Side-chain changes in a minibinder against AF_2370.1

Target, UPF0147 protein AF_2370.1 from Archaeoglobus fulgidus: MRSMAKKGLEEVLETLDRIIHDETVPRNVRRVASEIKEKLTTTDEVSLEAASAISVLEDISADPNLPMHVRTMIWNLTSQLERISVE

Starting minibinder, 66 residues: MSEEIRRRFASVRRRLEELIRRYGPPRAELARKIQRELPFVAAVESEEAVRLGLGMLERMIARLEQ

This is the structural model for those sequences.
Amino acid sequence: MRSMAKKGLEEVLETLDRIIHDETVPRNVRRVASEIKEKLTTTDEVSLEAASAISVLEDISADPNLPMHVRTMIWNLTSQLERISVE
Amino acid sequence: MSEEIRRRFASVRRRLEELIRRYGPPRAELARKIQRELPFVAAVESEEAVRLGLGMLERMIARLEQ
Repeated sequence: MRSMAKKGLEEVLETLDRIIHDETVPRNVRRVASEIKEKLTTTDEVSLEAASAISVLEDISADPNLPMHVRTMIWNLTSQLERISVE
Repeated sequence: MSEEIRRRFASVRRRLEELIRRYGPPRAELARKIQRELPFVAAVESEEAVRLGLGMLERMIARLEQ
């Protein structure tokens, strides 16, 4: 459980870094990813912060103007976050 | 397209229509926002990506149903 949660967090942080440094991703999405990364690395309650991050990402994914590849990146990221949010 | 995916789209569409029909503006508006995302998930060519998109919509819907 703890080992899988730490591995899951590392996977999430890696995906966030890819988004943050990808200039094809809109600036507002890159900024949100950076904020999520900062919160996940400074929190004492990773599962709660992961749930908060999912909510924010779901709101962003509703934007009809997002490029399709960005949508699929967000869908993948929310799937990764769900696994560490537990409940 | 697999039968599993077809059934999940039909289920998602039906659940959203029910939420919109039965509830007032706050919940109905949230359901409409999810409903507008369906075409984008349906447009993806990869079944793996479609399942990720469906998973997200299904979680959002489940929260509205509670």

The site was a mostly helical face of the target, with a nonpolar patch formed by Pro64, Met68 and Trp75 and acidic side chains at Glu58, Asp59 and Glu82. The binder met it with helices 2 and 3 and the loop between them. Binder Val41, Val44, Leu52 and Met56 gathered around target Trp75, while binder Arg59 and Arg63 formed salt bridges with target Glu82 and Glu58, respectively.

All structures and outcomes here were predicted by computer, and none was checked by experiment. Each trial modified the current lead, which at first was the starting design.

Trial 1. F40K + R63K gave far lower predicted affinity. Binder Phe40, on helix 2, had rested against target Pro64, Met68 and Arg71, and binder Arg63, on helix 3, had paired with target Glu58. The variant could not be placed reliably. A positive charge probably suited the ring's surroundings poorly, though either change could have been responsible.

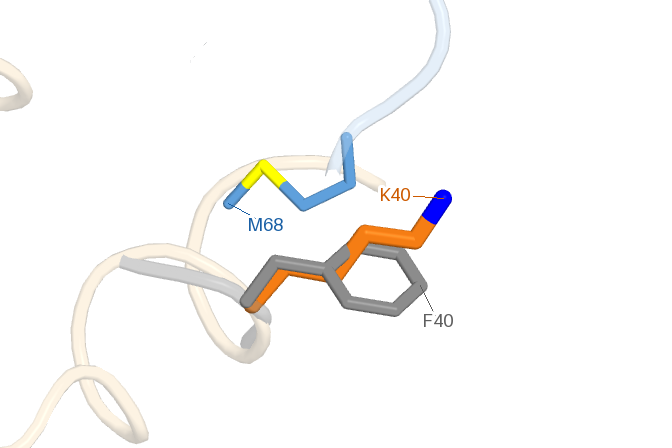
F40K near target Met68, with the old binder overlaid on the new pose, the old side chain gray, the new one orange and the target blue. In every panel, a dashed line is a polar contact in that particular model; the text counts only contacts that most of the models share.

Trial 2. With V41H + V44F, predicted affinity was much lower. Both binder valines had touched target Trp75, and the one in the loop, Val44, also reached target Met68. No dependable complex emerged, perhaps because rings crowded a space that had fitted small side chains.

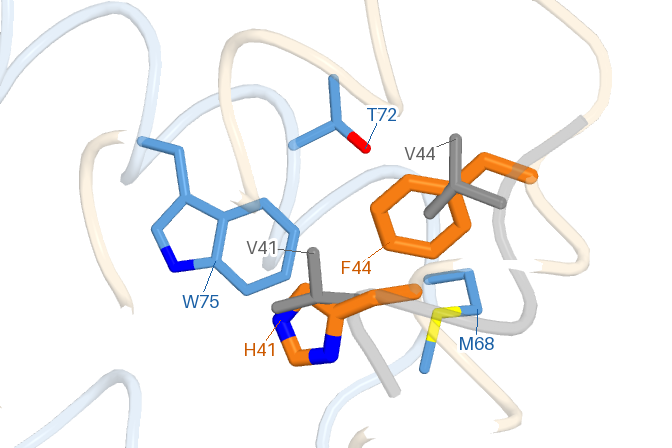
V41H + V44F beside target Met68, Thr72 and Trp75.

Trial 3. E37Q + F40Y made predicted affinity far higher, and the variant became the current lead. On helix 2, binder Gln37 kept the hydrogen bond to target Ser61 and shifted its packing from that serine to Ala62. Binder Tyr40 lay against target Met68 and Arg71. Removing a negative charge near the target's acids may have helped, but the effects of the two changes could not be separated.

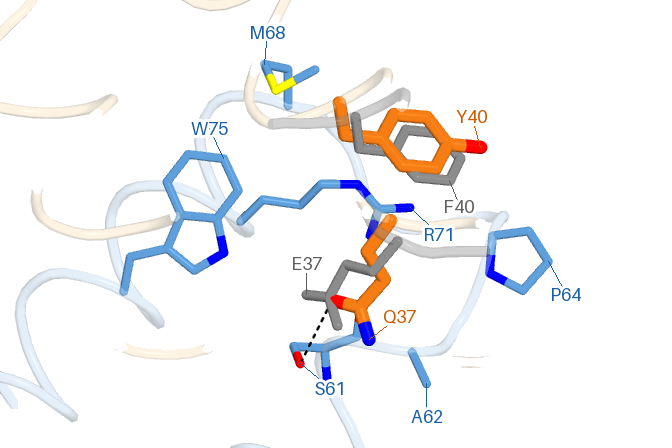
E37Q + F40Y with target Ser61, Ala62, Pro64, Met68 and Arg71.

Trial 4. Q37E + M56F lowered predicted affinity sharply. The acid returned where binder Gln37 had bonded to target Ser61, and a rigid ring replaced binder Met56, which had spanned target Glu58, Ser61 and Trp75 from helix 3. The new arrangement was too uncertain to distinguish repulsion from crowding.

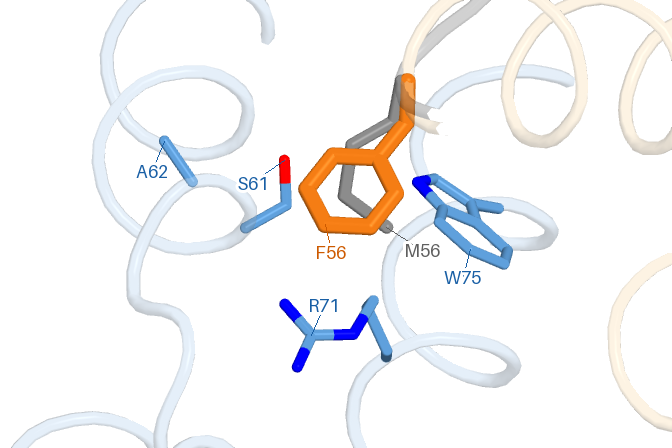
M56F near target Ser61, Ala62, Arg71 and Trp75, with the old binder overlaid on the new pose.

Trial 5. For Q37M + P39K, predicted affinity was higher, and both changes were carried forward. Binder Met37 gave up the hydrogen bond to target Ser61 but stayed against Ala62, while binder position 39 had no lasting target contact before or after. Binder Lys33 gained a salt bridge with target Asp59, although binder Tyr40 and Met56 lost touch with target Met68 and Ser61, respectively. The new bridge may have contributed, as may removing a proline from helix 2.

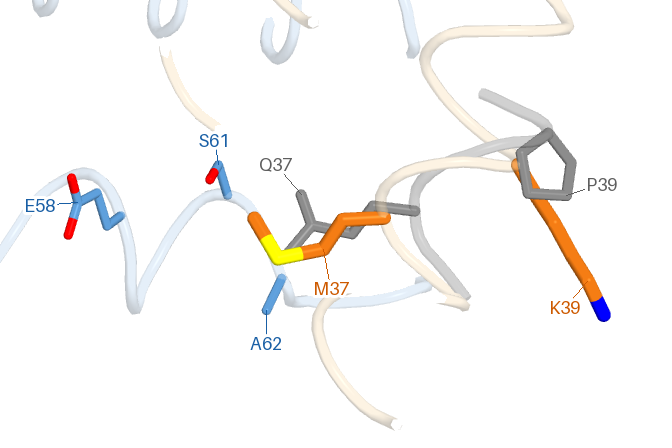
Q37M + P39K with target Glu58, Ser61 and Ala62.

Trial 6. M37E + M60R left predicted affinity far lower. Binder Glu37 restored the hydrogen bond to target Ser61, and binder Arg60, on helix 3, added a salt bridge to target Glu58, which the methionine had simply touched. Binder Met56 also reached target Thr78, but binder Leu52 parted from target Trp75. The new polar contacts may not have repaid that loss and the cost of stripping water from charged groups.

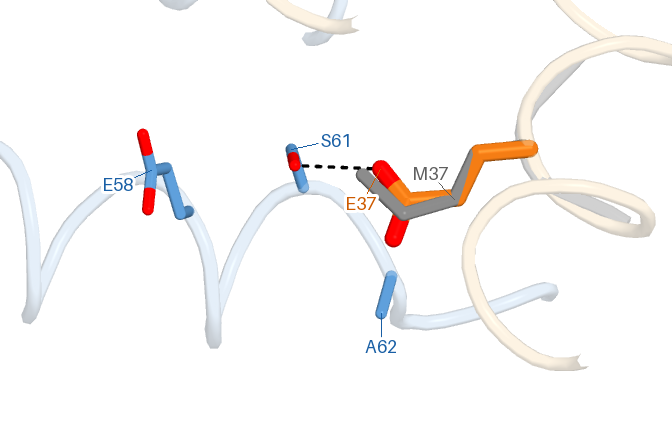
M37E beside target Glu58, Ser61 and Ala62.

Trial 7. After V41I + M60K, predicted affinity was much lower. Binder Val41 had met target Trp75, and binder Met60 target Glu58; their replacements could not be located with confidence. Extra bulk at 41 or lost nonpolar packing at 60 might have been the cause.

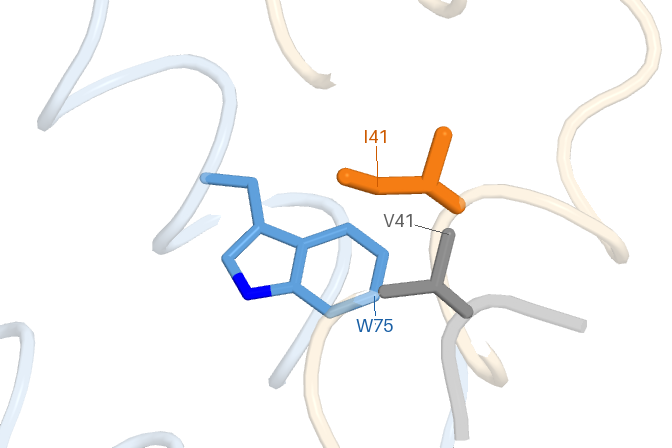
V41I next to target Trp75.

Trial 8. M37E + V44Q produced a large drop in predicted affinity. Polar groups replaced binder Met37, against target Ala62, and binder Val44, against target Met68 and Trp75. No clear binding mode was found, possibly because both spots favored nonpolar partners.

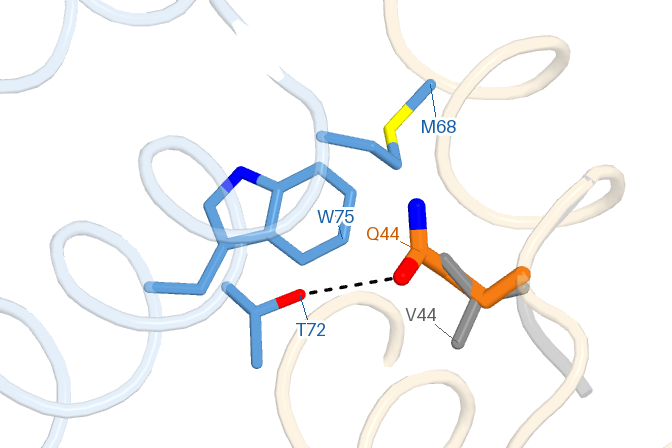
V44Q near target Met68, Thr72 and Trp75.

Trial 9. M37E + Y40E came out far lower in predicted affinity. The binder lost both the methionine beside target Ala62 and the ring covering target Pro64 and Arg71. A glutamate could in principle pair with that arginine, but no trustworthy complex supported the idea.

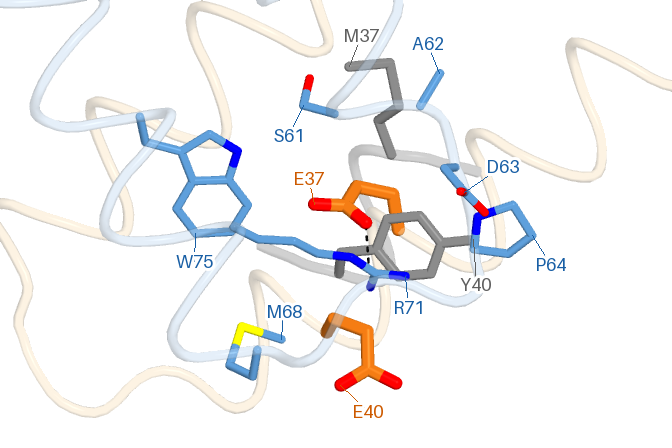
M37E + Y40E with target Ser61, Ala62, Asp63, Pro64 and Arg71.

Trial 10. With Y40E + M60R, predicted affinity was again much lower. The changes removed the binder's ring from target Pro64 and Arg71 and its methionine from target Glu58, leaving the placement unresolved. Offering opposite charges to the target apparently did not substitute for that packing.

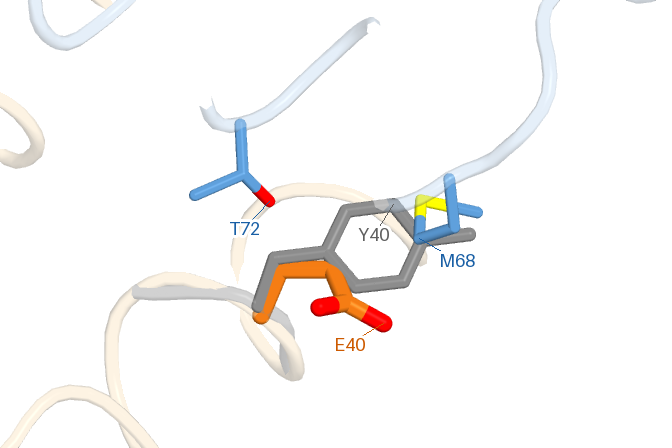
Y40E near target Met68 and Thr72, with the old binder overlaid on the new pose.

Trial 11. Y40W + V41Y greatly lowered predicted affinity. Both neighbors on binder helix 2 grew, one facing target Pro64 and Arg71 and the other target Trp75. The binder found no convincing position, suggesting that this stretch lacked room for the combined bulk.

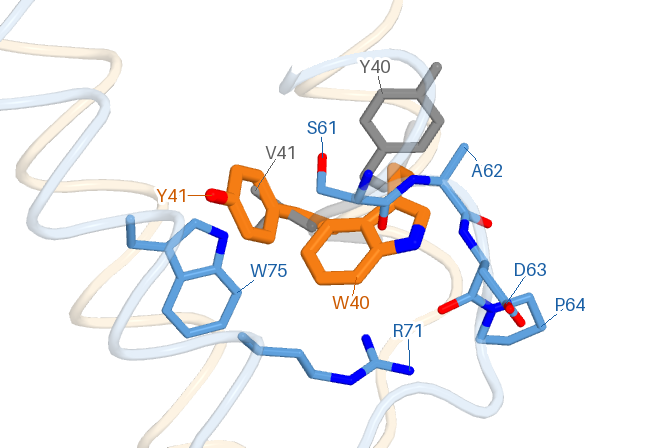
Y40W + V41Y near target Pro64, Arg71 and Trp75, with the old binder overlaid on the new pose.

Trial 12. For V41W + M56L, predicted affinity was far lower. Binder Val41 and Met56 had both leaned on target Trp75, the methionine also reaching target Glu58. The new contacts were uncertain, but a large indole and a shorter, branched chain may have spoiled the fit around the target's tryptophan.

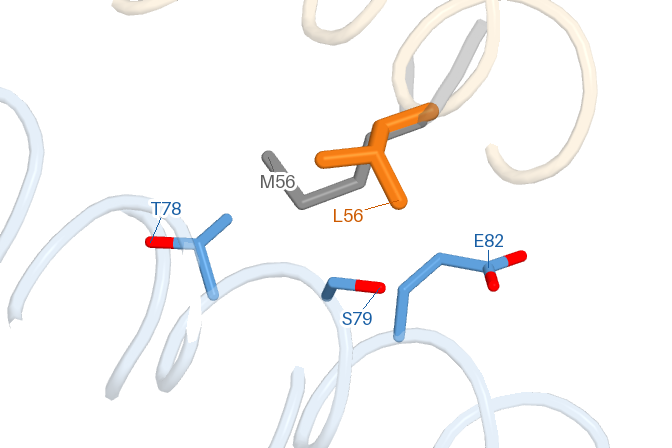
M56L near target Thr78, Ser79 and Glu82, with the old binder overlaid on the new pose.

Trial 13. V12I + L30E gave slightly higher predicted affinity and became the current lead. Neither binder position, on helices 1 and 2 respectively, made a persistent target contact before or after. The contacts did not explain the small gain.

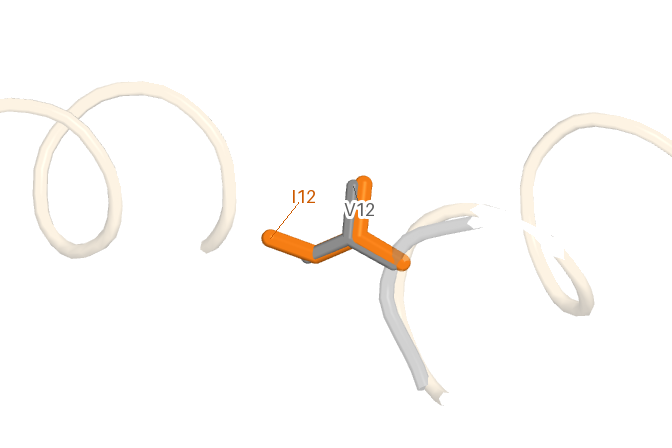
V12I, with no target residue near enough to be drawn.

Trial 14. Y40I + A49E sent predicted affinity much lower. Binder Ile40 kept target Arg71 and reached Met68 and Trp75, but lacked the tyrosine's contact with target Pro64. On helix 3, binder Glu49 touched target Thr72 as the alanine had. Losing the flat ring may have mattered, though the added charge could not be excluded.

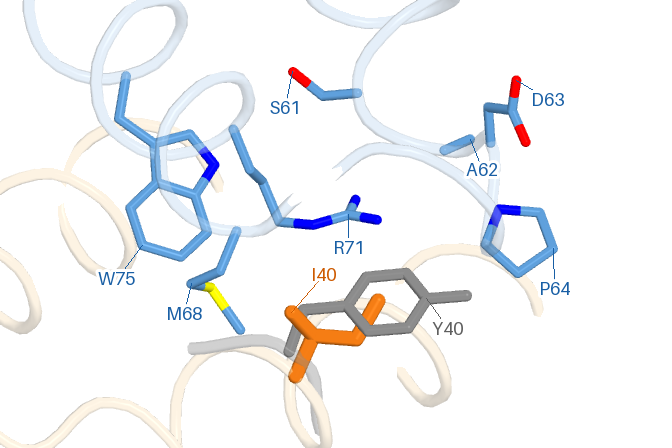
Y40I among target Pro64, Met68, Arg71 and Trp75.

Trial 15. After V41F + M60A, predicted affinity was far lower. The binder side chain facing target Trp75 grew, while the one reaching target Glu58 shrank to a methyl. Without a reliable structure, crowding and lost contact both remained plausible.

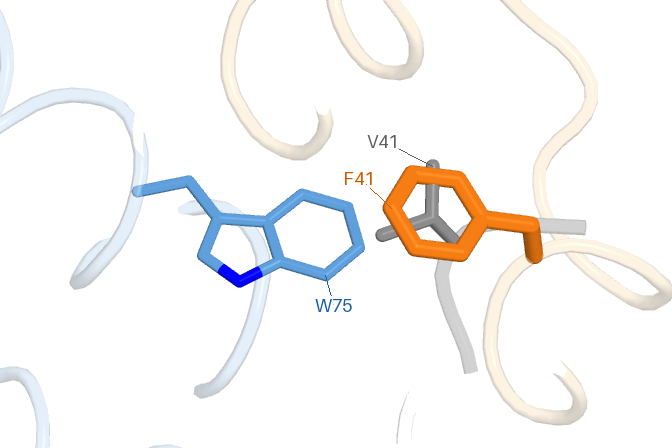
V41F beside target Trp75.

Trial 16. Y40N + R59Y lowered predicted affinity by a wide margin. Binder Asn40 retained target Arg71 but not Pro64. On helix 3, binder Tyr59 lay against target Ile54 and Glu82, without the arginine's salt bridge. Binder Lys33 and Met56 also slipped from target Ala62 and Glu58, respectively, suggesting a broader loosening.

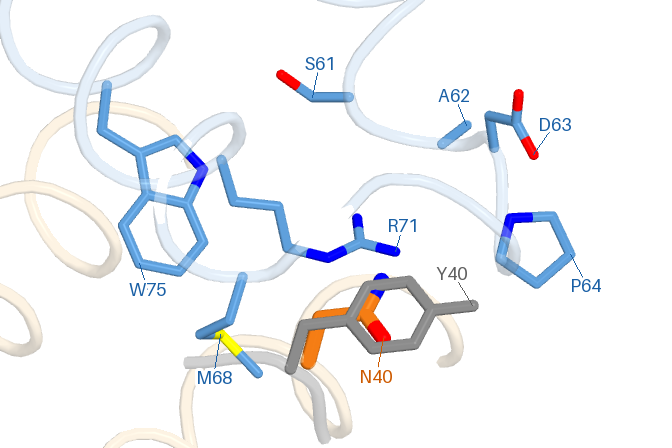
Y40N with target Ala62, Pro64, Met68 and Arg71.

Trial 17. Y40D + M60R resulted in much lower predicted affinity. A short acid replaced the binder's ring at target Pro64 and Arg71, and arginine replaced its methionine at target Glu58. As in trial 10, the complex was poorly defined, perhaps because packing had been traded for charge.

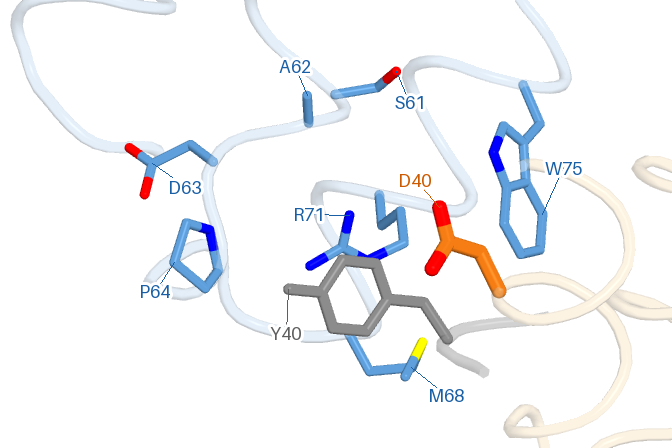
Y40D near target Asp63, Pro64 and Arg71.

Trial 18. With Y40K + V44M, predicted affinity was far lower. Binder Tyr40 had covered target Pro64 and Arg71, and binder Val44 had fitted against target Met68 and Trp75. No credible arrangement remained; repulsion from the arginine or a longer side chain in the loop could have contributed.

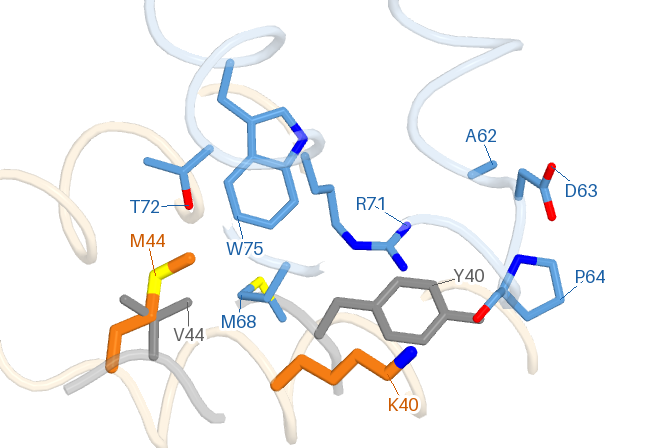
Y40K + V44M with target Pro64, Met68, Arg71 and Trp75.

The best design overall came from trial 13 and carried V12I + L30E + E37M + P39K + F40Y. Its predicted affinity was far higher than that of the start, and its interface was modelled with confidence.

Final sequence: MSEEIRRRFASIRRRLEELIRRYGPPRAEEARKIQRMLKYVAAVESEEAVRLGLGMLERMIARLEQ

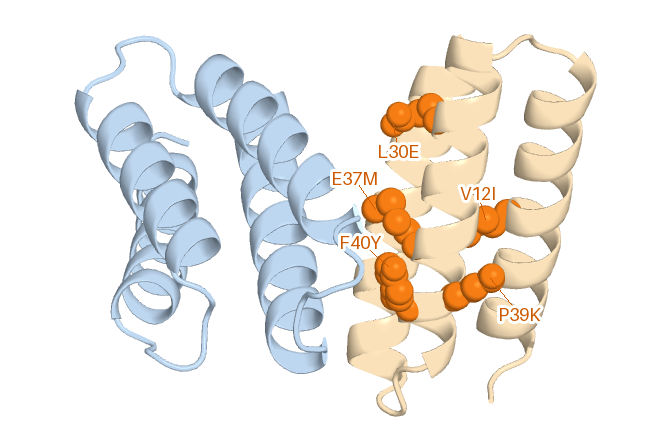
The final complex, with the target pale blue, the binder pale orange and side chains that differ from the start as orange spheres.

For this target, the predictions favored a snug nonpolar cluster around target Trp75, supplied by binder Val41, Val44, Leu52 and Met56, with binder Ala49 against target Thr72. They favored tyrosine, or perhaps the original phenylalanine, at binder position 40 over target Pro64 and Arg71, a neutral residue such as methionine at 37 beside target Ser61 and Ala62, and methionine at 60 against target Glu58. Positive binder side chains, Lys33, Arg59 and Arg63, completed the interface by pairing with target Asp59, Glu82 and Glu58, respectively.

Because changes always came in pairs, each single-position preference remained an inference. Within that limit, the predictions argued against enlarging binder Val41 or Val44, returning an acid to 37, putting a charged, nonaromatic or oversized residue at 40, and replacing Met56 or Met60, even where an extra salt bridge was on offer.